Student: The target is the STAS-domain MlaB component of a Streptomyces ABC-type transporter.

Target sequence: MPQGSPSPVNRPNENRSPLTVTVLAGVQGGEDILLLSGRLDVLTMHTLRDYVWYCLSRNQRRIRLDMAGISQCESGALHGVAGLQEGLSAAGGYLRITSASESVREARNAVRLPRDFLG

Starting minibinder: MSETDKAQIRVLIAFYRHLFEYLDKPGAFRRVLKRIKGANAEEVKEAFDEVYEEVVAEYERRRRRR

Folding the sequences together gives this model.
Amino acid sequence: MPQGSPSPVNRPNENRSPLTVTVLAGVQGGEDILLLSGRLDVLTMHTLRDYVWYCLSRNQRRIRLDMAGISQCESGALHGVAGLQEGLSAAGGYLRITSASESVREARNAVRLPRDFLG
Amino acid sequence: MSETDKAQIRVLIAFYRHLFEYLDKPGAFRRVLKRIKGANAEEVKEAFDEVYEEVVAEYERRRRRR
């Protein structure tokens, strides 16, 4: 049974990996870009946290967050994103959201977040 | 712990405090320690204590400016 790798027929991302994060590592002195796709909620927010952790492990504190691919966004999860922004600011860097899907913009309107959250 | 480790701890503290309402310092420490598996707990505690007040102070400064 050639089942050692995920198969497209199984559709595992619907139940196991509803958030995909792609890291575009920056050149020296630049920024990392995190491209998000899928569902952002309180549970998958921890996946995003872990990718920010990975950037920091490489001594990268300047991060762009591209959320154009977020098709489902729970309003409460955006507090986690704001926390990552604050934590990076406290660490001398930043997390800047450069693109937002309609779902993200709708979720943002449903909660109170810092005025500079999206930019 | 390195400056990289402290940066990571700052981010975890801010993340947990924003995500979980009313999280106190001991609760934040337990979450940070659980995430940083394999590290010496006393080293983590020392770094955590060093940066925790900085993170909280920055949050309070930003709130006062609103």
């Amino acid at each position: 049974m050639p089942q050692g790798s995920p198969s497209p027929v199984n559709r595992p991302n619907e139940n196991r990996s509803p958030l995909t994060v792609t890291v575009l590592a920056g050149v020296q002195g630049g920024e990392d870009i995190l491209l998000l796709s899928g569902r952002l909620d309180v549970l998958t927010m921890h996946t995003l946290r872990d990718y920010v952790w990975y950037c920091l492990s490489r001594n990268q504190r300047r991060i762009r967050l591209d959320m154009a691919g977020i098709s489902q966004c729970e309003s409460g999860a955006l507090h986690g994103v704001a926390g990552l922004q604050e934590g990076l600011s406290a660490a001398g860097g930043y997390l800047r959201i450069t693109s937002a899907s309609e779902s993200v913009r709708e979720a943002r309107n449903a909660v109170r977040l810092p005025r500079d959250f999206l930019g | 712990m390195s400056e990289t480790d402290k940066a990571q701890i700052r981010v975890l503290i801010a993340f947990y405090r924003h995500l979980f309402e009313y999280l106190d310092k001991p609760g934040a420490f337990r979450r940070v320690l659980k995430r940083i598996k394999g590290a010496n707990a006393e080293e983590v505690k020392e770094a955590f204590d060093e940066v925790y007040e900085e993170v909280v102070a920055e949050y309070e400064r930003r709130r006062r400016r609103r």

Tutor: All structures and effects on binding here are computed predictions, not measurements.

Student: Does T4→V strengthen the binder's hold on the target?

Tutor: No, predicted binding gets weaker. T4, early in binder helix 1, only grazes the target's L56, S57, N59 and R61. Valine settles against S57 and N59, but a greasy side chain may suit these polar neighbors poorly. The starting design remains our template.

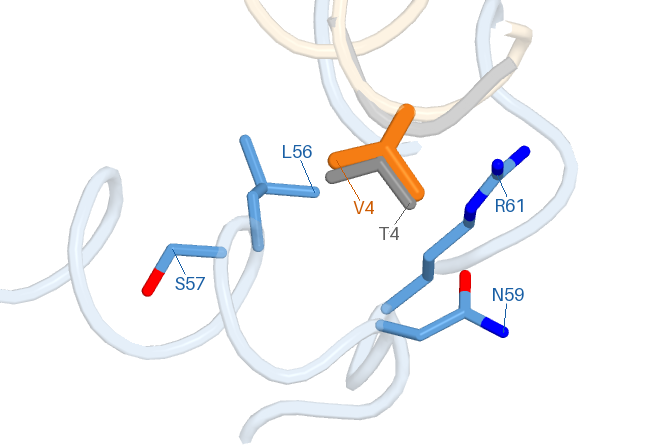
T4→V, with the old side chain gray, the new one orange, and target L56, S57, N59 and R61 blue. In every panel, a dashed line is a polar contact in that particular model; some don't hold up in repeat predictions, and the text doesn't count them.

Student: What is the expected effect of R35→L?

Tutor: It is expected to diminish binding. R35, in helix 2, forms a salt bridge with target D50 and lies against W53, though near the like-charged R49. Leucine only brushes R49 and W53, and the lost bridge and packing probably outweigh any relief from repulsion.

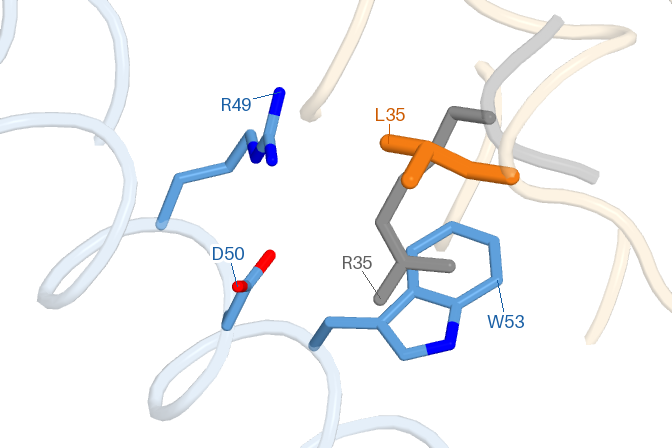
R35→L beside target R49, D50 and W53.

Student: What's the binding outcome of L19→N?

Tutor: A large predicted reduction. L19, in helix 1, rests on target G80, which asparagine hardly reaches. Glycine leaves room on a helix surface, and a shorter, polar side chain probably covers it poorly.

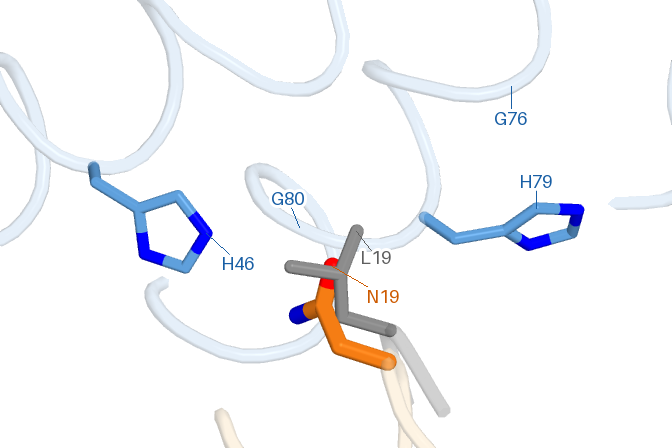
L19→N near target G76, H79 and G80.

Student: After R35→S, how well does the binder bind?

Tutor: Probably less well than the template. Serine makes a hydrogen bond to target R49 but, like leucine, gives up the D50 bridge and W53 packing. Arginine's reach and charge seem useful in this pose.

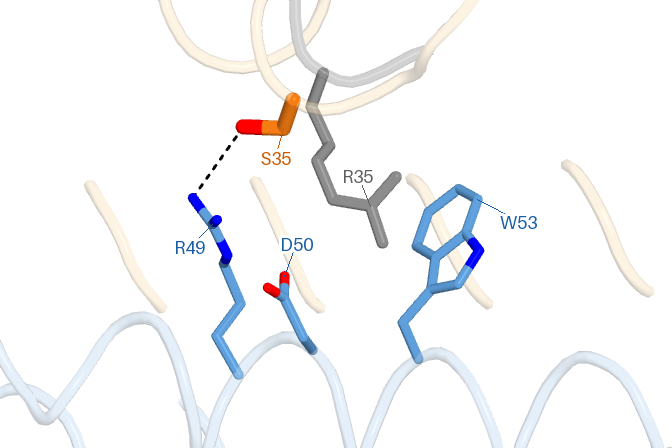
R35→S beside target R49, D50 and W53.

Student: True or false: L19→M would boost affinity.

Tutor: False; predicted affinity stays level, so we keep leucine. Methionine still covers target G80 and also reaches V42 and M45. Taken with asparagine, this suggests that nonpolar coverage matters more than extra reach.

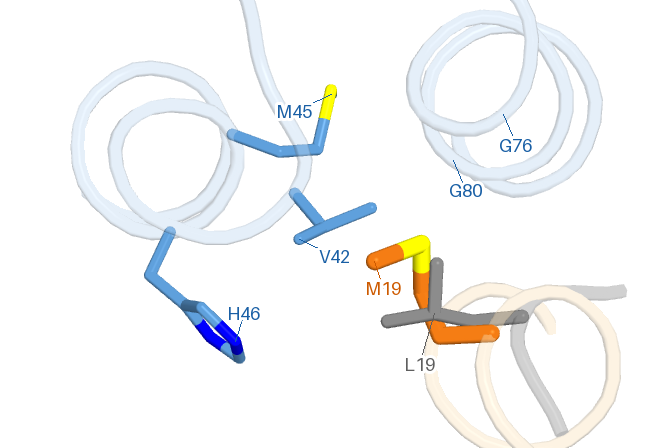
L19→M near target V42, M45 and G80.

Student: Does F15→I strengthen binding?

Tutor: Yes, in the prediction, and this design becomes the template. Isoleucine, midway along helix 1, keeps phenylalanine's contacts with target M45, R49, G80 and L84 but leaves H46. Elsewhere, binder R17 gains a salt bridge to E86, H18 meets H79 and Y22 meets V42, while R35 loses its D50 bridge, W53 packing and closeness to R49. The smaller side chain may let the helix seat better.

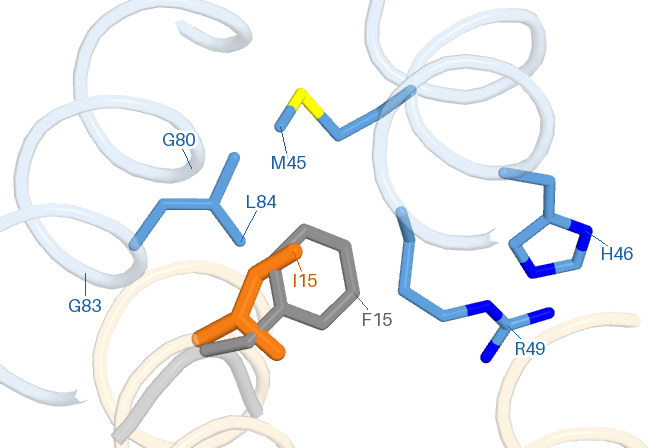
F15→I among target M45, H46, R49, G80 and L84.

Student: What should I expect from E3→D?

Tutor: No real effect on predicted binding, so E3 stays. Both residues hydrogen-bond to target R61 through the backbone, which may explain why side-chain length matters little. Binder E42 also gains contact with target W53, without evident benefit.

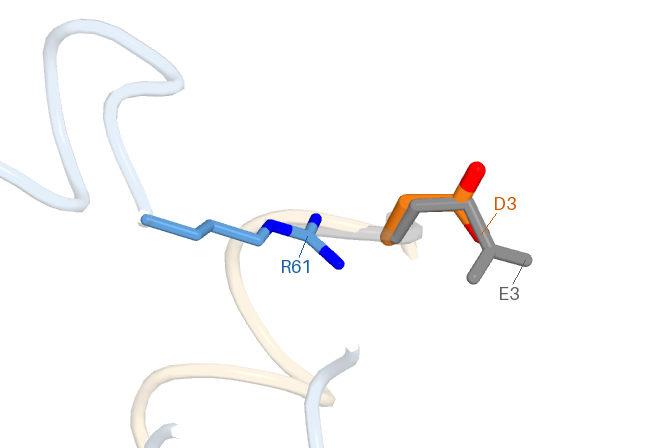
E3→D beside target R61.

Student: What's the outcome of Y22→F?

Tutor: No meaningful shift is predicted, and the template stands. Either ring, late in helix 1, lies against target V42, G76 and H79, so the hydroxyl looks dispensable. Binder V56 also picks up contact with target V42.

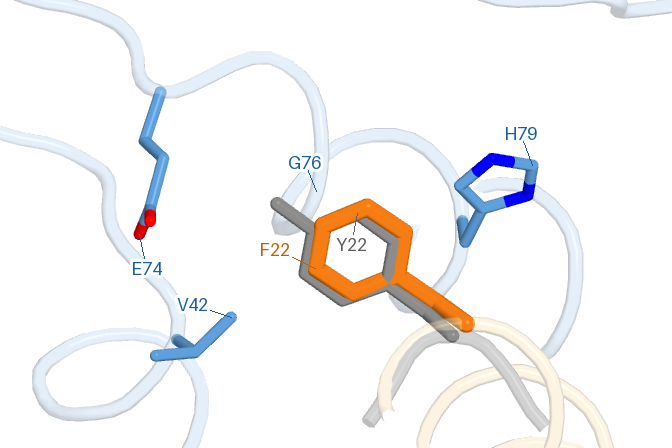
Y22→F against target V42, G76 and H79.

Student: After I15→L/E42→Y, how well does it bind?

Tutor: Probably better than before, making this the new template. Leucine keeps isoleucine's contacts with target M45, R49, G80 and L84. In binder helix 3, E42 only skims target W53, whereas tyrosine presses against it; binder H18 loses touch with H79. Leucine favors helices and tyrosine offers a broad surface to tryptophan, but the changes come together, so neither can take the credit.

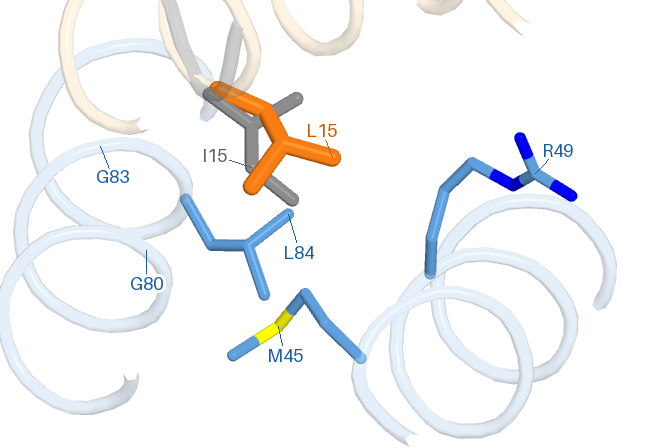
The I15→L change among target M45, R49, G80 and L84.

Student: True or false: Y59→H would raise affinity.

Tutor: False; predicted affinity drops sharply. In this template, Y59 in helix 3 leans on target V42. Histidine instead contacts and hydrogen-bonds to E86, and the pose shifts. Binder R35 regains the D50 bridge, but Q8 loses its hydrogen bond to W53, L12 leaves R49 and L15 leaves M45. The new polar contacts apparently cannot make up for unseating helix 1.

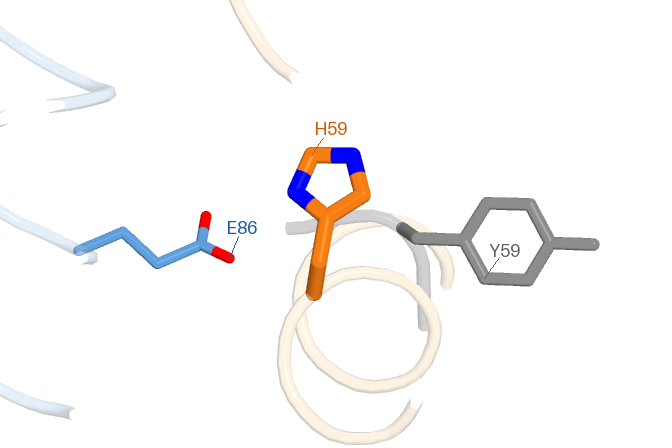
Y59→H near target E86, with the old binder laid onto the new pose.

Student: Does K45→R tighten the hold?

Tutor: No, modelled binding stays roughly where it is, and we keep lysine. Both helix 3 side chains lie along target R49 and W53, despite sharing R49's charge. Arginine loses lysine's salt bridge with D50, so that bridge seems inessential here.

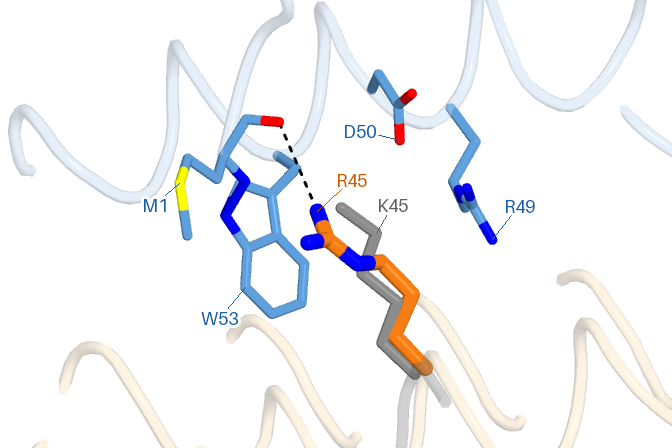
K45→R beside target R49, D50 and W53.

Student: What is the expected effect of A7→S?

Tutor: It is expected to diminish binding greatly. A7, in helix 1, has only glancing contact with target L56, R61 and A91, yet with serine the binder has no reliable placement. Those light contacts don't explain the loss; serine's polarity or weaker helix preference might.

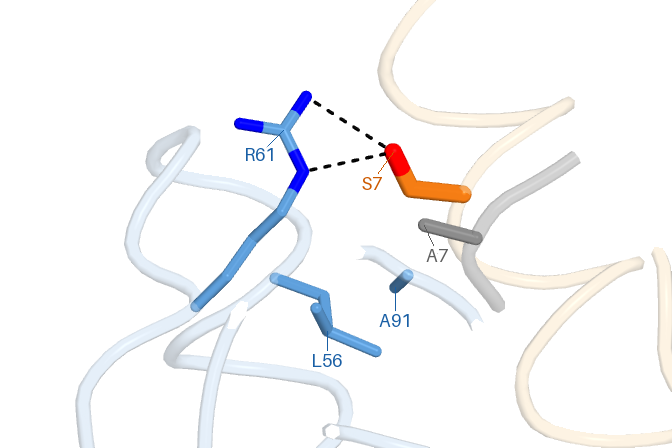
A7→S near target L56, R61 and A91.

Student: What's the outcome of L15→Y/Y22→H?

Tutor: A large predicted reduction. Tyrosine keeps leucine's partners and adds hydrogen bonds to target H46, while H22 has no lasting contact where Y22 covered V42, G76 and H79. The pose shifts: binder R17 loses its E86 bridge and A41 leaves W53, though R35 regains D50. Crowding at 15, lost packing at 22, or both could be responsible.

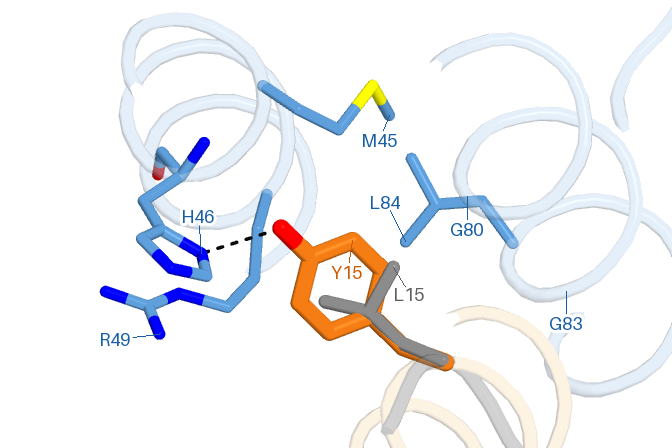
The L15→Y change among target M45, H46, R49, G80 and L84.

Student: After Q8→E, how well does it bind?

Tutor: Probably far less well. Q8, in helix 1, nestles against target W53 and L56 and hydrogen-bonds to W53's backbone. With glutamate, the binder's position becomes uncertain. Glutamine's amide can donate to a backbone carbonyl, whereas charged glutamate cannot, and it may be costly to bury.

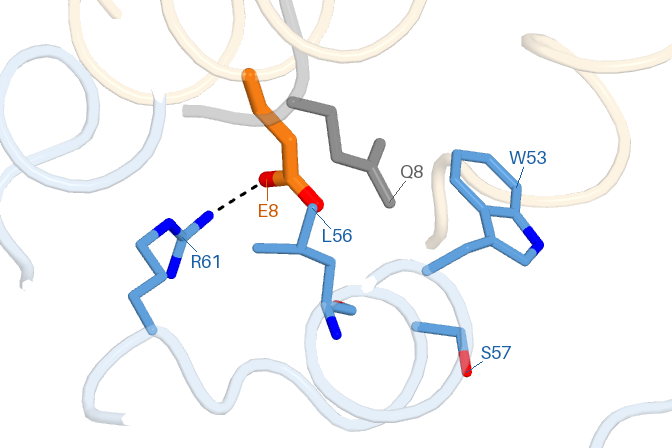
Q8→E beside target W53 and L56.

Student: True or false: Y42→L would boost affinity.

Tutor: False; predicted affinity holds level, and tyrosine stays. Leucine makes only faint contact with target W53, so the ring's closer packing seems to contribute little.

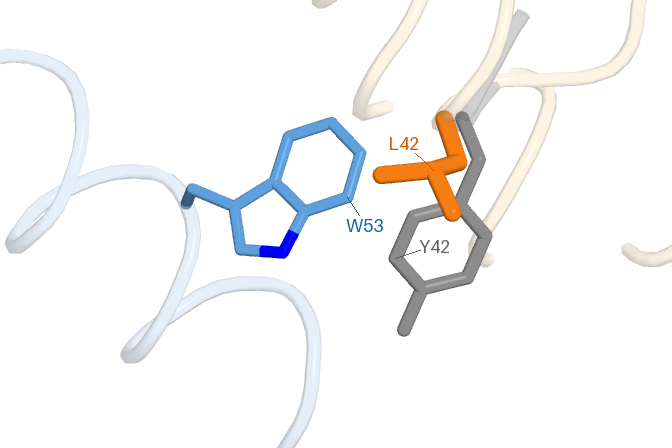
Y42→L beside target W53.

Student: Does L12→I strengthen binding?

Tutor: No, predicted binding gets much weaker. L12, in helix 1, fits against target R49 and W53, and with isoleucine no dependable pose emerges. The two are equal in size, so branching next to the backbone may spoil the fit or the helix.

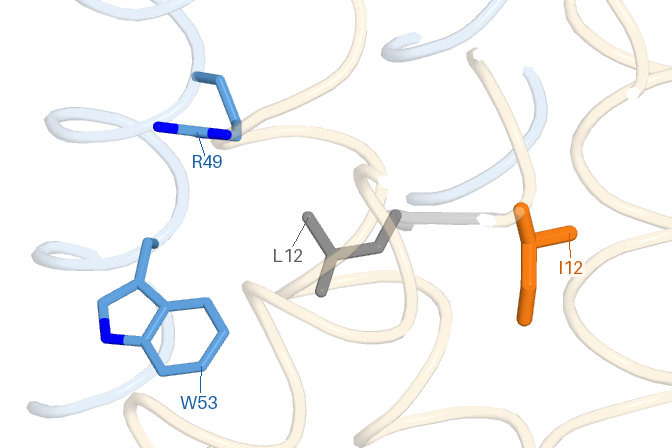
L12→I near target R49 and W53, with the variant laid onto the earlier design's pose.

Student: Which design is best overall?

Tutor: The template carrying F15→L/E42→Y relative to the start. It is predicted to bind far better, with a confidently modelled interface.

Final sequence: MSETDKAQIRVLIALYRHLFEYLDKPGAFRRVLKRIKGANAYEVKEAFDEVYEEVVAEYERRRRRR

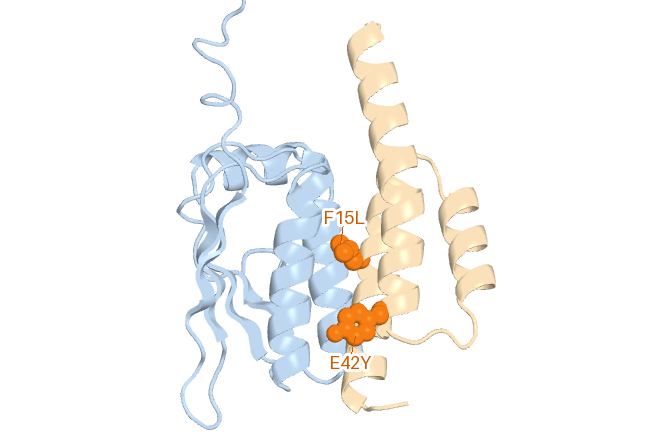
The final complex, with the target pale blue, the binder pale orange and side chains that differ from the start as orange spheres.

Student: What does this target want from a binder?

Tutor: The predictions favor a closely fitted helix 1: alanine at 7, glutamine at 8 for the backbone of target W53, and leucine at 12 against R49 and W53. They prefer leucine or isoleucine at 15, by target M45 and L84, leucine or methionine at 19, over G80, and tyrosine or phenylalanine at 22. Binder V11 adds nonpolar contact and R17 pairs with target E86, though neither is varied here.

In helix 3, they favor tyrosine over histidine at 59, against target V42, while binder positions 42 and 45 tolerate the alternatives tried. Avoid serine at 7, glutamate at 8, isoleucine at 12, asparagine at 19 and the pairing L15→Y/Y22→H. T4 and R35 also beat their replacements in the starting design. Above all, a new hydrogen bond seems poor compensation for disturbing how helix 1 sits.